# Nanobody substitutions at the surface of a VCBS repeat protein

The target was a VCBS repeat-containing protein from *Phenylobacterium*, possibly a single domain of it, and the binder was a nanobody.

Target sequence: MLAAIVLAGAVAHAPAPVRGDFDHDGKQDVAQIVPSRPGVYQLIIRRGARGRPISIIDTIKQGDLANLFITTEKPGRLQTWCGKGGDDGDGPCLRKSVRLHGDTLAFGTREASEAVVIWTGKKFEVVWISD

Starting nanobody: QVQLQESGGGLVQPGGSLRLSCAASGDPFLINPIGWYRQSPGKQRELVATITSGGDTAHVYSVKGRFTISRENAKNAWYLQMNSLKPEDTGVYYCHALYGLGRRSWGQGTQVTVSS

Predicted starting complex, target first:
């Protein structure tokens, strides 16, 4: 495993790609961090089905890469940030929980923010669960 | 950093219409979602409508059918079309952006006054 660690260091300071069936079509998808503009990166999902466009999930400044995580979440129900009483504003919480039905991508910064990326049947939607 | 600038507020009679605009500038972050909020005198700021980067919208019940949030990707701008305005819609309207792993920005606000 030491040789693999050395090779992974050349992939920069970003988390490794994460595989899963994120759009629940039975094919493996890949979530990964790619460069966009100098000092700016994107979290993307490359869907396994042919001809699907790349989905851009979030943008990330270079300074955030060291604390960035990407992973998979298990199926179940999660409270959203506003469902836990978090405050994006003074308005009502429009979605208090979200149900995860299969492979679900999660991302955020360690010990700060976390979101899950759910497939709506048509597109990926980012739902924040902590801040 | 993303900076937001609202425009399009003003004085309008009940039953009238206004179109608010929110333009983003600064770092080229994906903004997801954009929200419109309003604050009436003596009240807390409240959510009015949101739109995701994928185009999904949500509106609070009190404005549903009267207000429509929309986006123009080429201009990095978002809009709130407000029809059938009522005196209770009076307030300062703010746009709010979520971006870059949970960062948030607010605009300075634009006054909407619905009065005879």
């Amino acid at each position: 495993m030491l040789a693999a660690i050395v090779l992974a260091g050349a992939v920069a300071h970003a988390p490794a790609p994460v595989r899963g069936d994120f759009d629940h079509d039975g094919k493996q998808d890949v979530a990964q961090i790619v460069p966009s503009r100098p000092g700016v990166y994107q979290l993307i999902i490359r869907r396994g089905a042919r001809g699907r466009p790349i989905s851009i999930i979030d943008t990330i400044k270079q300074g955030d890469l060291a604390n960035l995580f990407i992973t998979t979440e298990k199926p179940g129900r999660l409270q959203t940030w506003c469902g836990k009483g978090g405050d994006d504003g003074d308005g009502p919480c429009l979605r208090k929980s979200v149900r995860l039905h299969g492979d679900t991508l999660a991302f955020g910064t360690r010990e700060a923010s976390e979101a899950v990326v759910i497939w709506t049947g048509k597109k990926f939607e980012v739902v924040w669960i902590s801040d | 950093q993303v900076q937001l600038q609202e425009s399009g507020g003003g004085l309008v009679q009940p039953g009238g219409s206004l179109r608010l605009s929110c333009a983003a500038s600064g770092d080229p972050f994906l903004i997801n979602p954009i929200g419109w909020y309003r604050q009436s005198p003596g009240k807390q700021r409240e959510l009015v409508a949101t739109i995701t980067s994928g185009g999904d919208t949500a509106h609070v019940y009190s404005v549903k059918g009267r207000f429509t949030i929309s986006r123009e990707n080429a201009k990095n701008a978002w809009y709130l079309q407000m029809n059938s305005l009522k005196p209770e819609d009076t307030g300062v309207y703010y746009c709010h952006a979520l971006y870059g792993l949970g960062r948030r920005s607010w605009g300075q606000g634009t006054q909407v006054t619905v009065s005879s």

Residues are numbered sequentially along each chain, without an antibody numbering scheme. All structures and binding outcomes here were predicted computationally, and none was measured in the laboratory.

The site was made largely of strands and loops. The nanobody's CDR1 lay against target R37, I56, T59 and K61, and CDR2 lay near target K123 and E125. CDR3 reached target W128, the acidic D64, D88 and D131, and a mostly hydrophobic patch around I60, L68 and F107.

Each design was compared with the parent sequence, the best up to that point, and replaced it only by ranking better. Substitutions always refer to the nanobody.

## 1. N32→H and L98→R

N32 in CDR1 only grazed target V126, while L98 in CDR3 rested against target W128. Substituting both gave a large predicted gain, and this design became the parent sequence.

H32 hydrogen-bonded to the backbone of target I57. R98 kept the W128 contact and added a salt bridge to target D131, and CDR2 gained hydrogen bonds to target E125 and V126. Arginine probably suited this spot because it can lie along an aromatic ring while pairing with an acid, though the credit could not be divided between the substitutions.

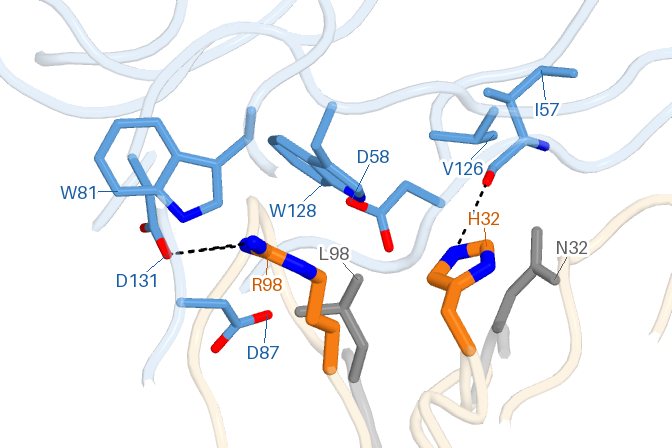
L98→R and N32→H near target I57, W128 and D131, with old side chains in gray, new ones in orange and target residues in blue. Dashes in these pictures mark polar contacts in a single prediction; the text follows the consensus of the predictions, so the two can differ.

## 2. P28→D, T52→Y and D56→T

P28 in CDR1 leaned on target R37. In CDR2, T52 touched target L94 and hydrogen-bonded to target E125, while D56 now had no stable partner. The modelled interface improved, and all three substitutions were carried forward.

D28 formed salt bridges with target R37 and K61, Y52 lay against target R95 and E125, and T56 hydrogen-bonded to E125. H32 also gained bonds to target D58 and W128. Better charge matching may explain the result: an acid arrived between basic residues, and another was removed from beside a glutamate.

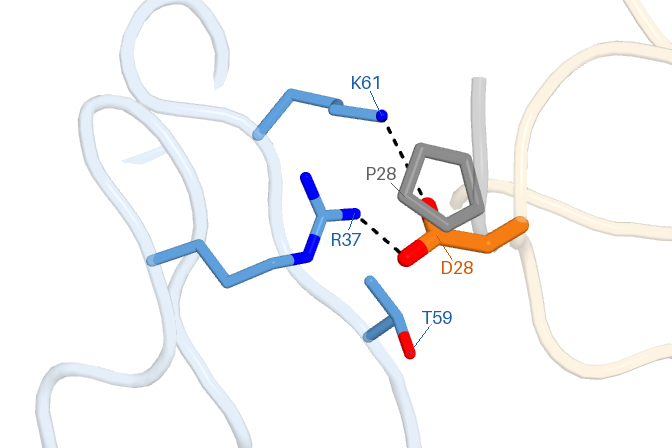
P28→D beside target R37, T59 and K61.

## 3. F29→L, L101→P and G102→S

F29 rested on target K61. L101 nestled among target I60, D64, L68, F107 and T109, while G102 skimmed target W128 and D131. This design ranked far worse.

L29 had no lasting contact, and S102 only brushed D131. P101 retained a backbone hydrogen bond to target S113, but of the patch it reached only T109. Proline's short ring probably could not fill leucine's place, although the other substitutions may have contributed.

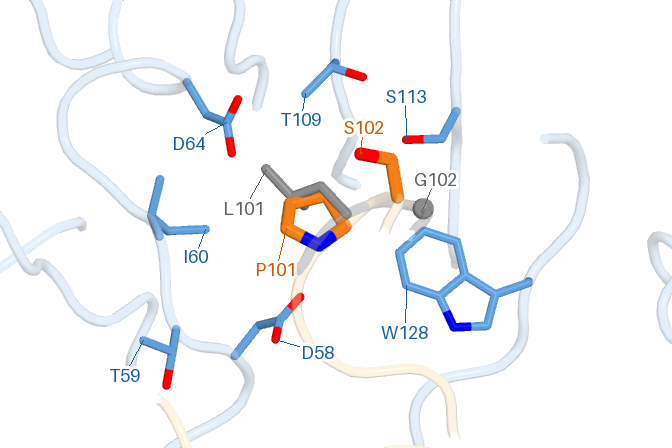
L101→P and G102→S near target I60, D64, T109, S113 and W128.

## 4. R104→Y

R104 in CDR3 formed a salt bridge with target D131. With tyrosine there, the nanobody was predicted to bind worse.

Y104 found no steady partner, and L101 lost its contacts with target L68 and S113. A neutral ring cannot replace a charge pair, and losing that pair may have loosened the loop.

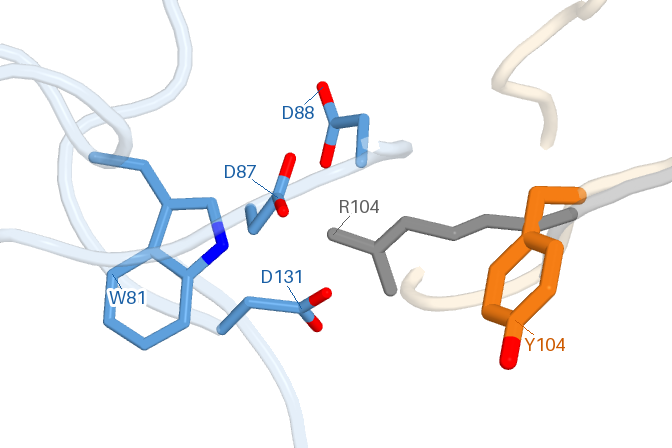
R104→Y near target W81, D87, D88 and D131.

## 5. P33→V, T56→L and H59→Y

P33 and H59 lay at the margins, just reaching target W128 and L94 respectively, whereas T56 hydrogen-bonded to target E125. The result was a large predicted loss.

V33 and Y59 remained peripheral. L56 touched target R95 but made no bonds to E125, and the backbone bonds from nanobody G54 and G55 to E125 also disappeared. Replacing threonine's hydroxyl-bearing side chain with a larger, oily one plausibly disturbed the CDR2 turn.

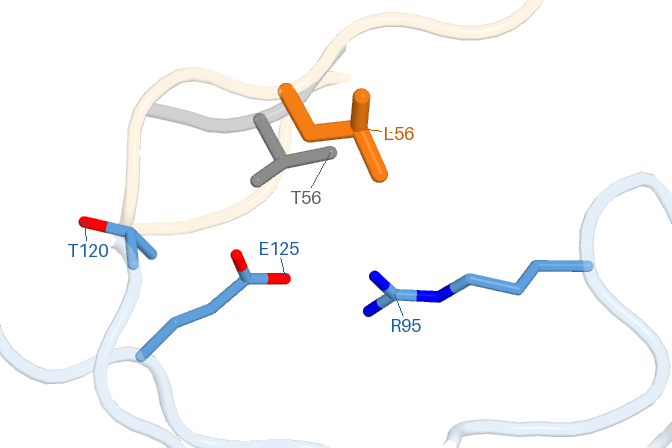
T56→L beside target R95, T120 and E125.

## 6. R104→E

This substitution reversed the charge of the arginine paired with target D131. The modelled interface deteriorated.

E104 made no stable contact, and L101 again lost its bond to target S113. With target D87, D88 and D131 nearby, another acid was probably a poor match.

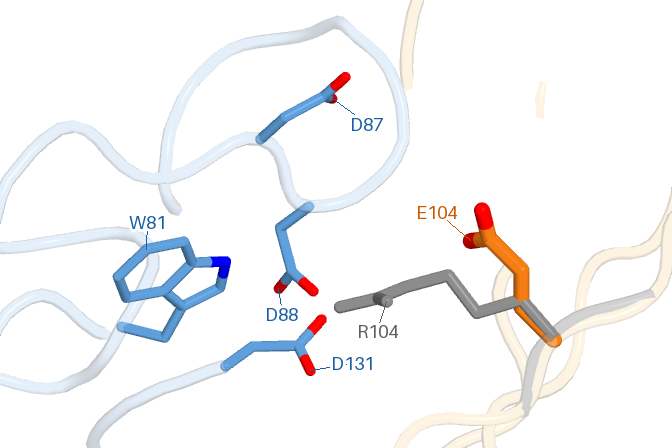
R104→E near target D87, D88 and D131.

## 7. G55→N and R104→V

G55 hydrogen-bonded through its backbone to target E125, and R104 paired with target D131. Together, these substitutions were expected to hurt binding.

N55 only grazed target K123 and E125, V104 had no steady partner, and H32 lost its bond to target I57. The missing positive charge could account for the result, as with tyrosine and glutamate, so the effect of N55 remained uncertain.

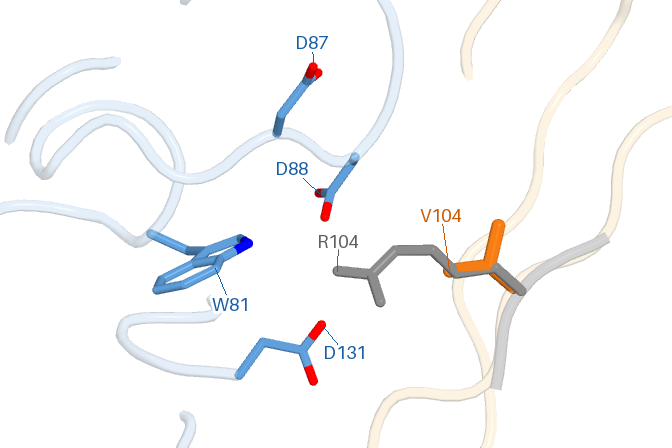
R104→V near target W81, D87, D88 and D131.

## 8. L30→F and G54→D

L30 lay against target I56 and D58, while the backbone of G54 bonded to target E125. The nanobody was predicted to bind much worse.

F30 kept only the D58 contact. D54 touched target T120 but brought a negative charge close to E125, and the backbone bonds from nanobody positions 54 to 56 were lost. Repulsion, or the loss of glycine's flexibility, may have unsettled the turn, though neither substitution was tested alone.

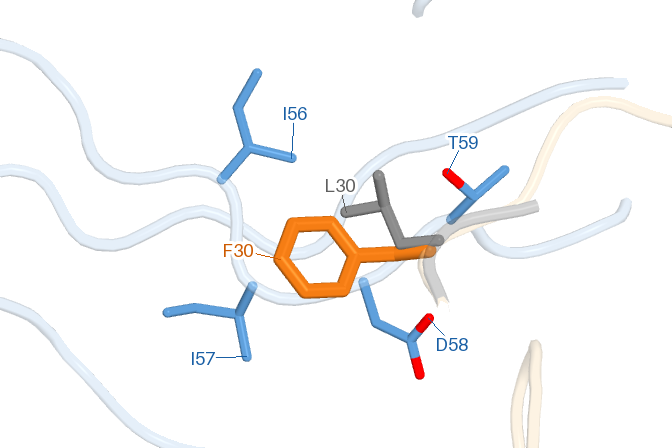
L30→F beside target I56, I57, D58 and T59.

## 9. A58→T

A58 in CDR2 sat against target L94. Threonine ranked better, and this design became the parent sequence.

T58 touched the same leucine, and nearby T56 gained a contact with target R95. The branched side chain may have fitted more snugly, but the contacts changed too little to establish a cause.

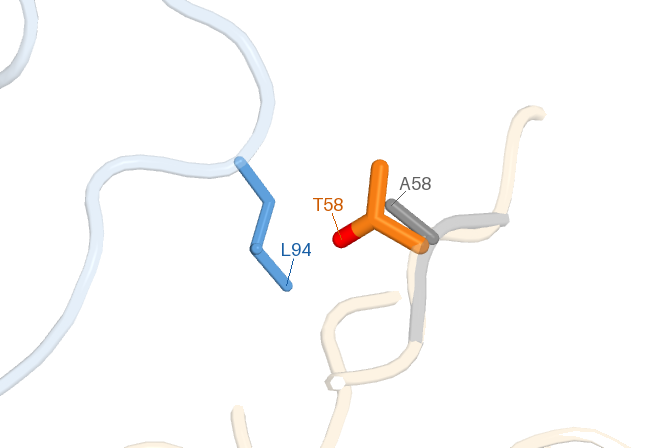
A58→T beside target L94.

## 10. F29→L

The ring of F29 lay along target K61. Leucine, this time substituted on its own, brought a predicted loss.

L29 touched target T59 and K61, but nanobody D28 lost its salt bridge to K61. The flat ring may have held the lysine in a more favorable position. Reaching another target residue did not compensate.

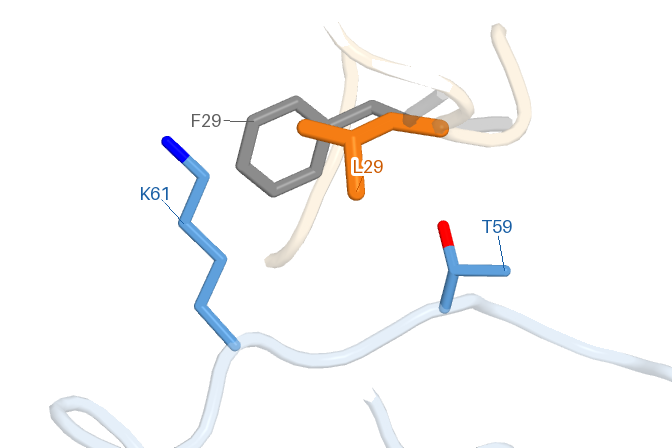
F29→L beside target T59 and K61.

## 11. L30→Y, P33→S and S53→D

L30 contacted target I56 and D58, P33 skimmed target W128, and S53 hydrogen-bonded to the backbone of target V126. The design ranked about the same, so the parent sequence stayed.

Y30 added a bond to the I56 backbone and a contact with target I57, while S33 had no steady partner. D53 kept the V126 bond but sat near the like-charged target E125. Nanobody D28 and F29 both lost hold of target K61. Gains and losses may have cancelled.

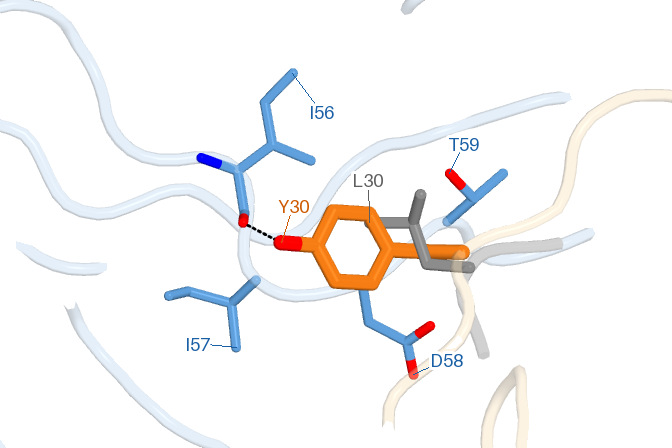
L30→Y beside target I56, I57, D58 and T59.

## 12. Y52→T and R98→L

Y52 rested on target R95 and E125, and R98 spanned target W128 and D131. Returning both to their starting residues produced a large predicted loss.

T52 scarcely reached E125, and L98 kept W128 but lost the salt bridge. The nanobody shifted on the target, breaking CDR1 contacts with target D58 and K61. One or both of the larger side chains probably helped set its orientation.

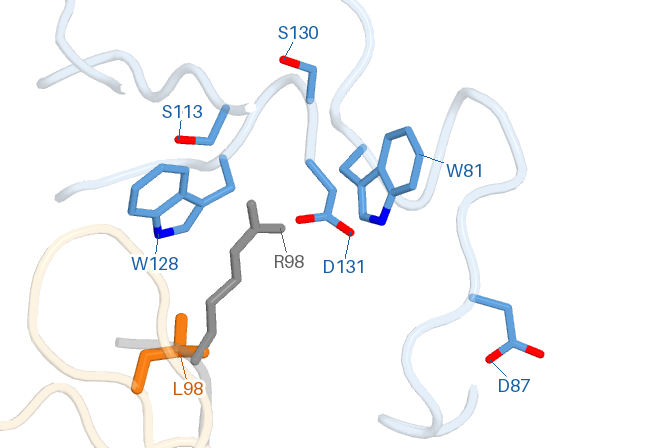
R98→L near target W81, W128 and D131.

## 13. Y52→E, G54→L and R98→G

Y52 and G54 both contacted target E125, with Y52 also reaching target R95, while R98 engaged target W128 and D131. The modelled interface deteriorated sharply.

E52 only grazed E125, L54 leaned on it without glycine's backbone bond, and G98 had no stable contact. The nanobody again moved. Weakening CDR2 and CDR3 together likely removed too much support, though no single substitution could be blamed.

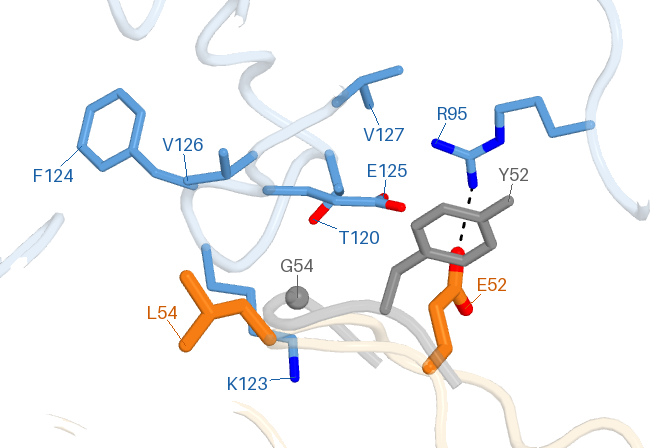
G54→L and Y52→E near target R95, K123, E125 and V126.

## 14. T56→A, G102→A and R104→K

T56 touched target R95 and hydrogen-bonded to target E125. G102 brushed target W128 and D131, and R104 paired with D131. This combination ranked far worse.

K104 formed salt bridges with target D88 and D131, and A102 stayed marginal. A56 barely reached E125, and G54 lost its bond there too. As with leucine at 56, disruption of CDR2 was a plausible cause. Whether lysine alone could replace R104 remained open.

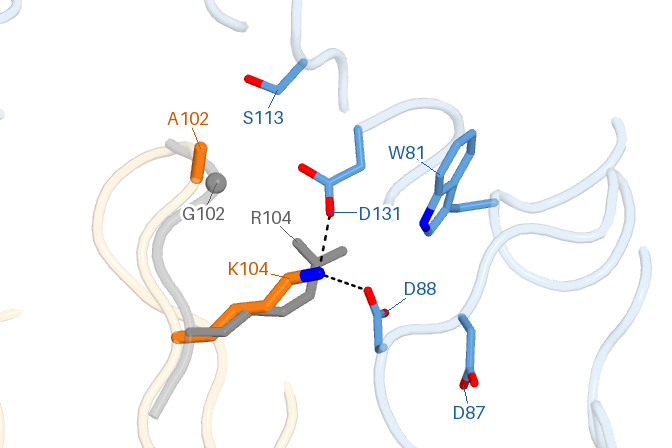
R104→K and G102→A near target D88, S113 and D131.

## 15. D28→W, Y52→Q and R98→Y

D28 paired with target R37 and K61, Y52 lay on target R95 and E125, and R98 held target W128 and D131. These substitutions were expected to hurt binding badly.

W28 only skimmed K61, and Q52 had no steady partner. The nanobody settled into a different pose, with Y98 hydrogen-bonded to target D58. That bond apparently could not offset the lost charge pairs and packing.

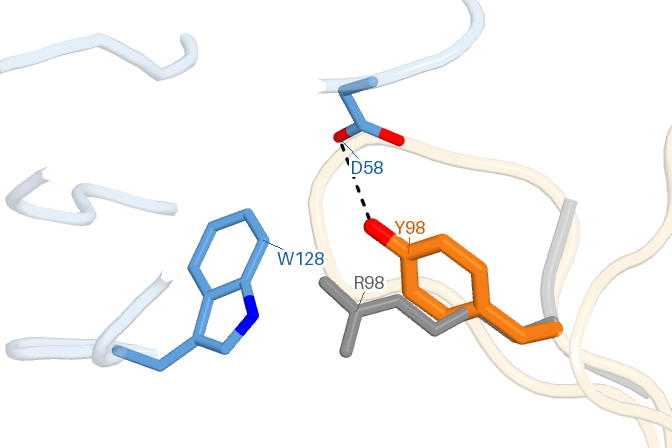
R98→Y near target D58 and W128, with the old binder laid onto the new pose.

## 16. R98→Y

Here only R98, the partner of target W128 and D131, was replaced. The predicted loss was large.

Y98 again bonded to target D58, the pose shifted, and CDR1 lost contacts with target I57, D58 and K61. This substitution was therefore damaging by itself. Leucine, glycine and tyrosine at 98 all accompanied a shift away from this parent's pose, suggesting that arginine's reach and charge held the nanobody in register.

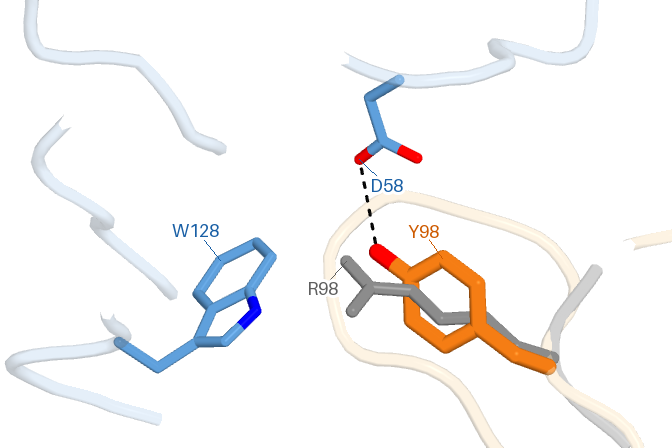
R98→Y as a single substitution near target D58 and W128, with the old binder laid onto the new pose.

## The resulting nanobody

Design 9 was the best overall, carrying P28→D, N32→H, T52→Y, D56→T, A58→T and L98→R. It ranked far better than the start, and its interface was predicted with confidence.

Final sequence: QVQLQESGGGLVQPGGSLRLSCAASGDDFLIHPIGWYRQSPGKQRELVATIYSGGTTTHVYSVKGRFTISRENAKNAWYLQMNSLKPEDTGVYYCHARYGLGRRSWGQGTQVTVSS

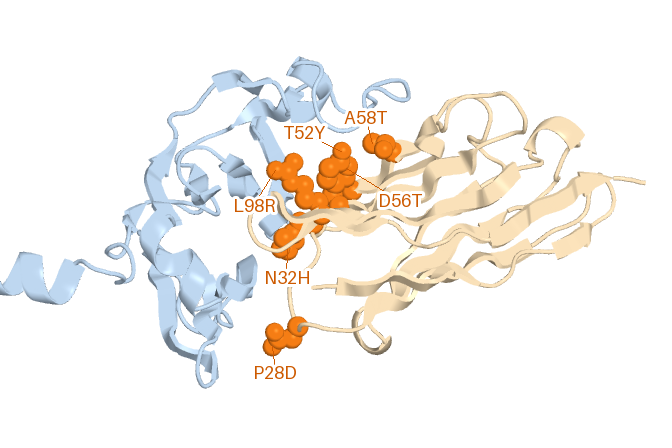
The final complex, with the target in pale blue, the binder in pale orange and side chains that differ from the start as orange spheres.

## What this target wants from a binder

In CDR3, the predictions favor arginine at 98, against target W128 and D131, and a positive charge at 104, also facing D131. Single substitutions support both. The best design also placed L101 in the patch around target I60, L68 and F107, and paired R103 with target D64.

In CDR1, they favor phenylalanine over leucine at 29, against target K61. Combined substitutions point to an acid at 28, between target R37 and K61, and a hydrogen-bonding histidine at 32, by target I57 and D58.

In CDR2, threonine is favored over alanine at 58, against target L94. Less directly, the predictions favor tyrosine at 52, against target R95, and a compact G54–G55–T56 turn that hydrogen-bonds to target E125.

They argue against removing the positive charge at 98 or 104 and, more tentatively, against proline at 101, side chains at 54, and nonpolar residues at 56. New contacts are not expected to help when they displace the charge pairs and backbone bonds that position the loops.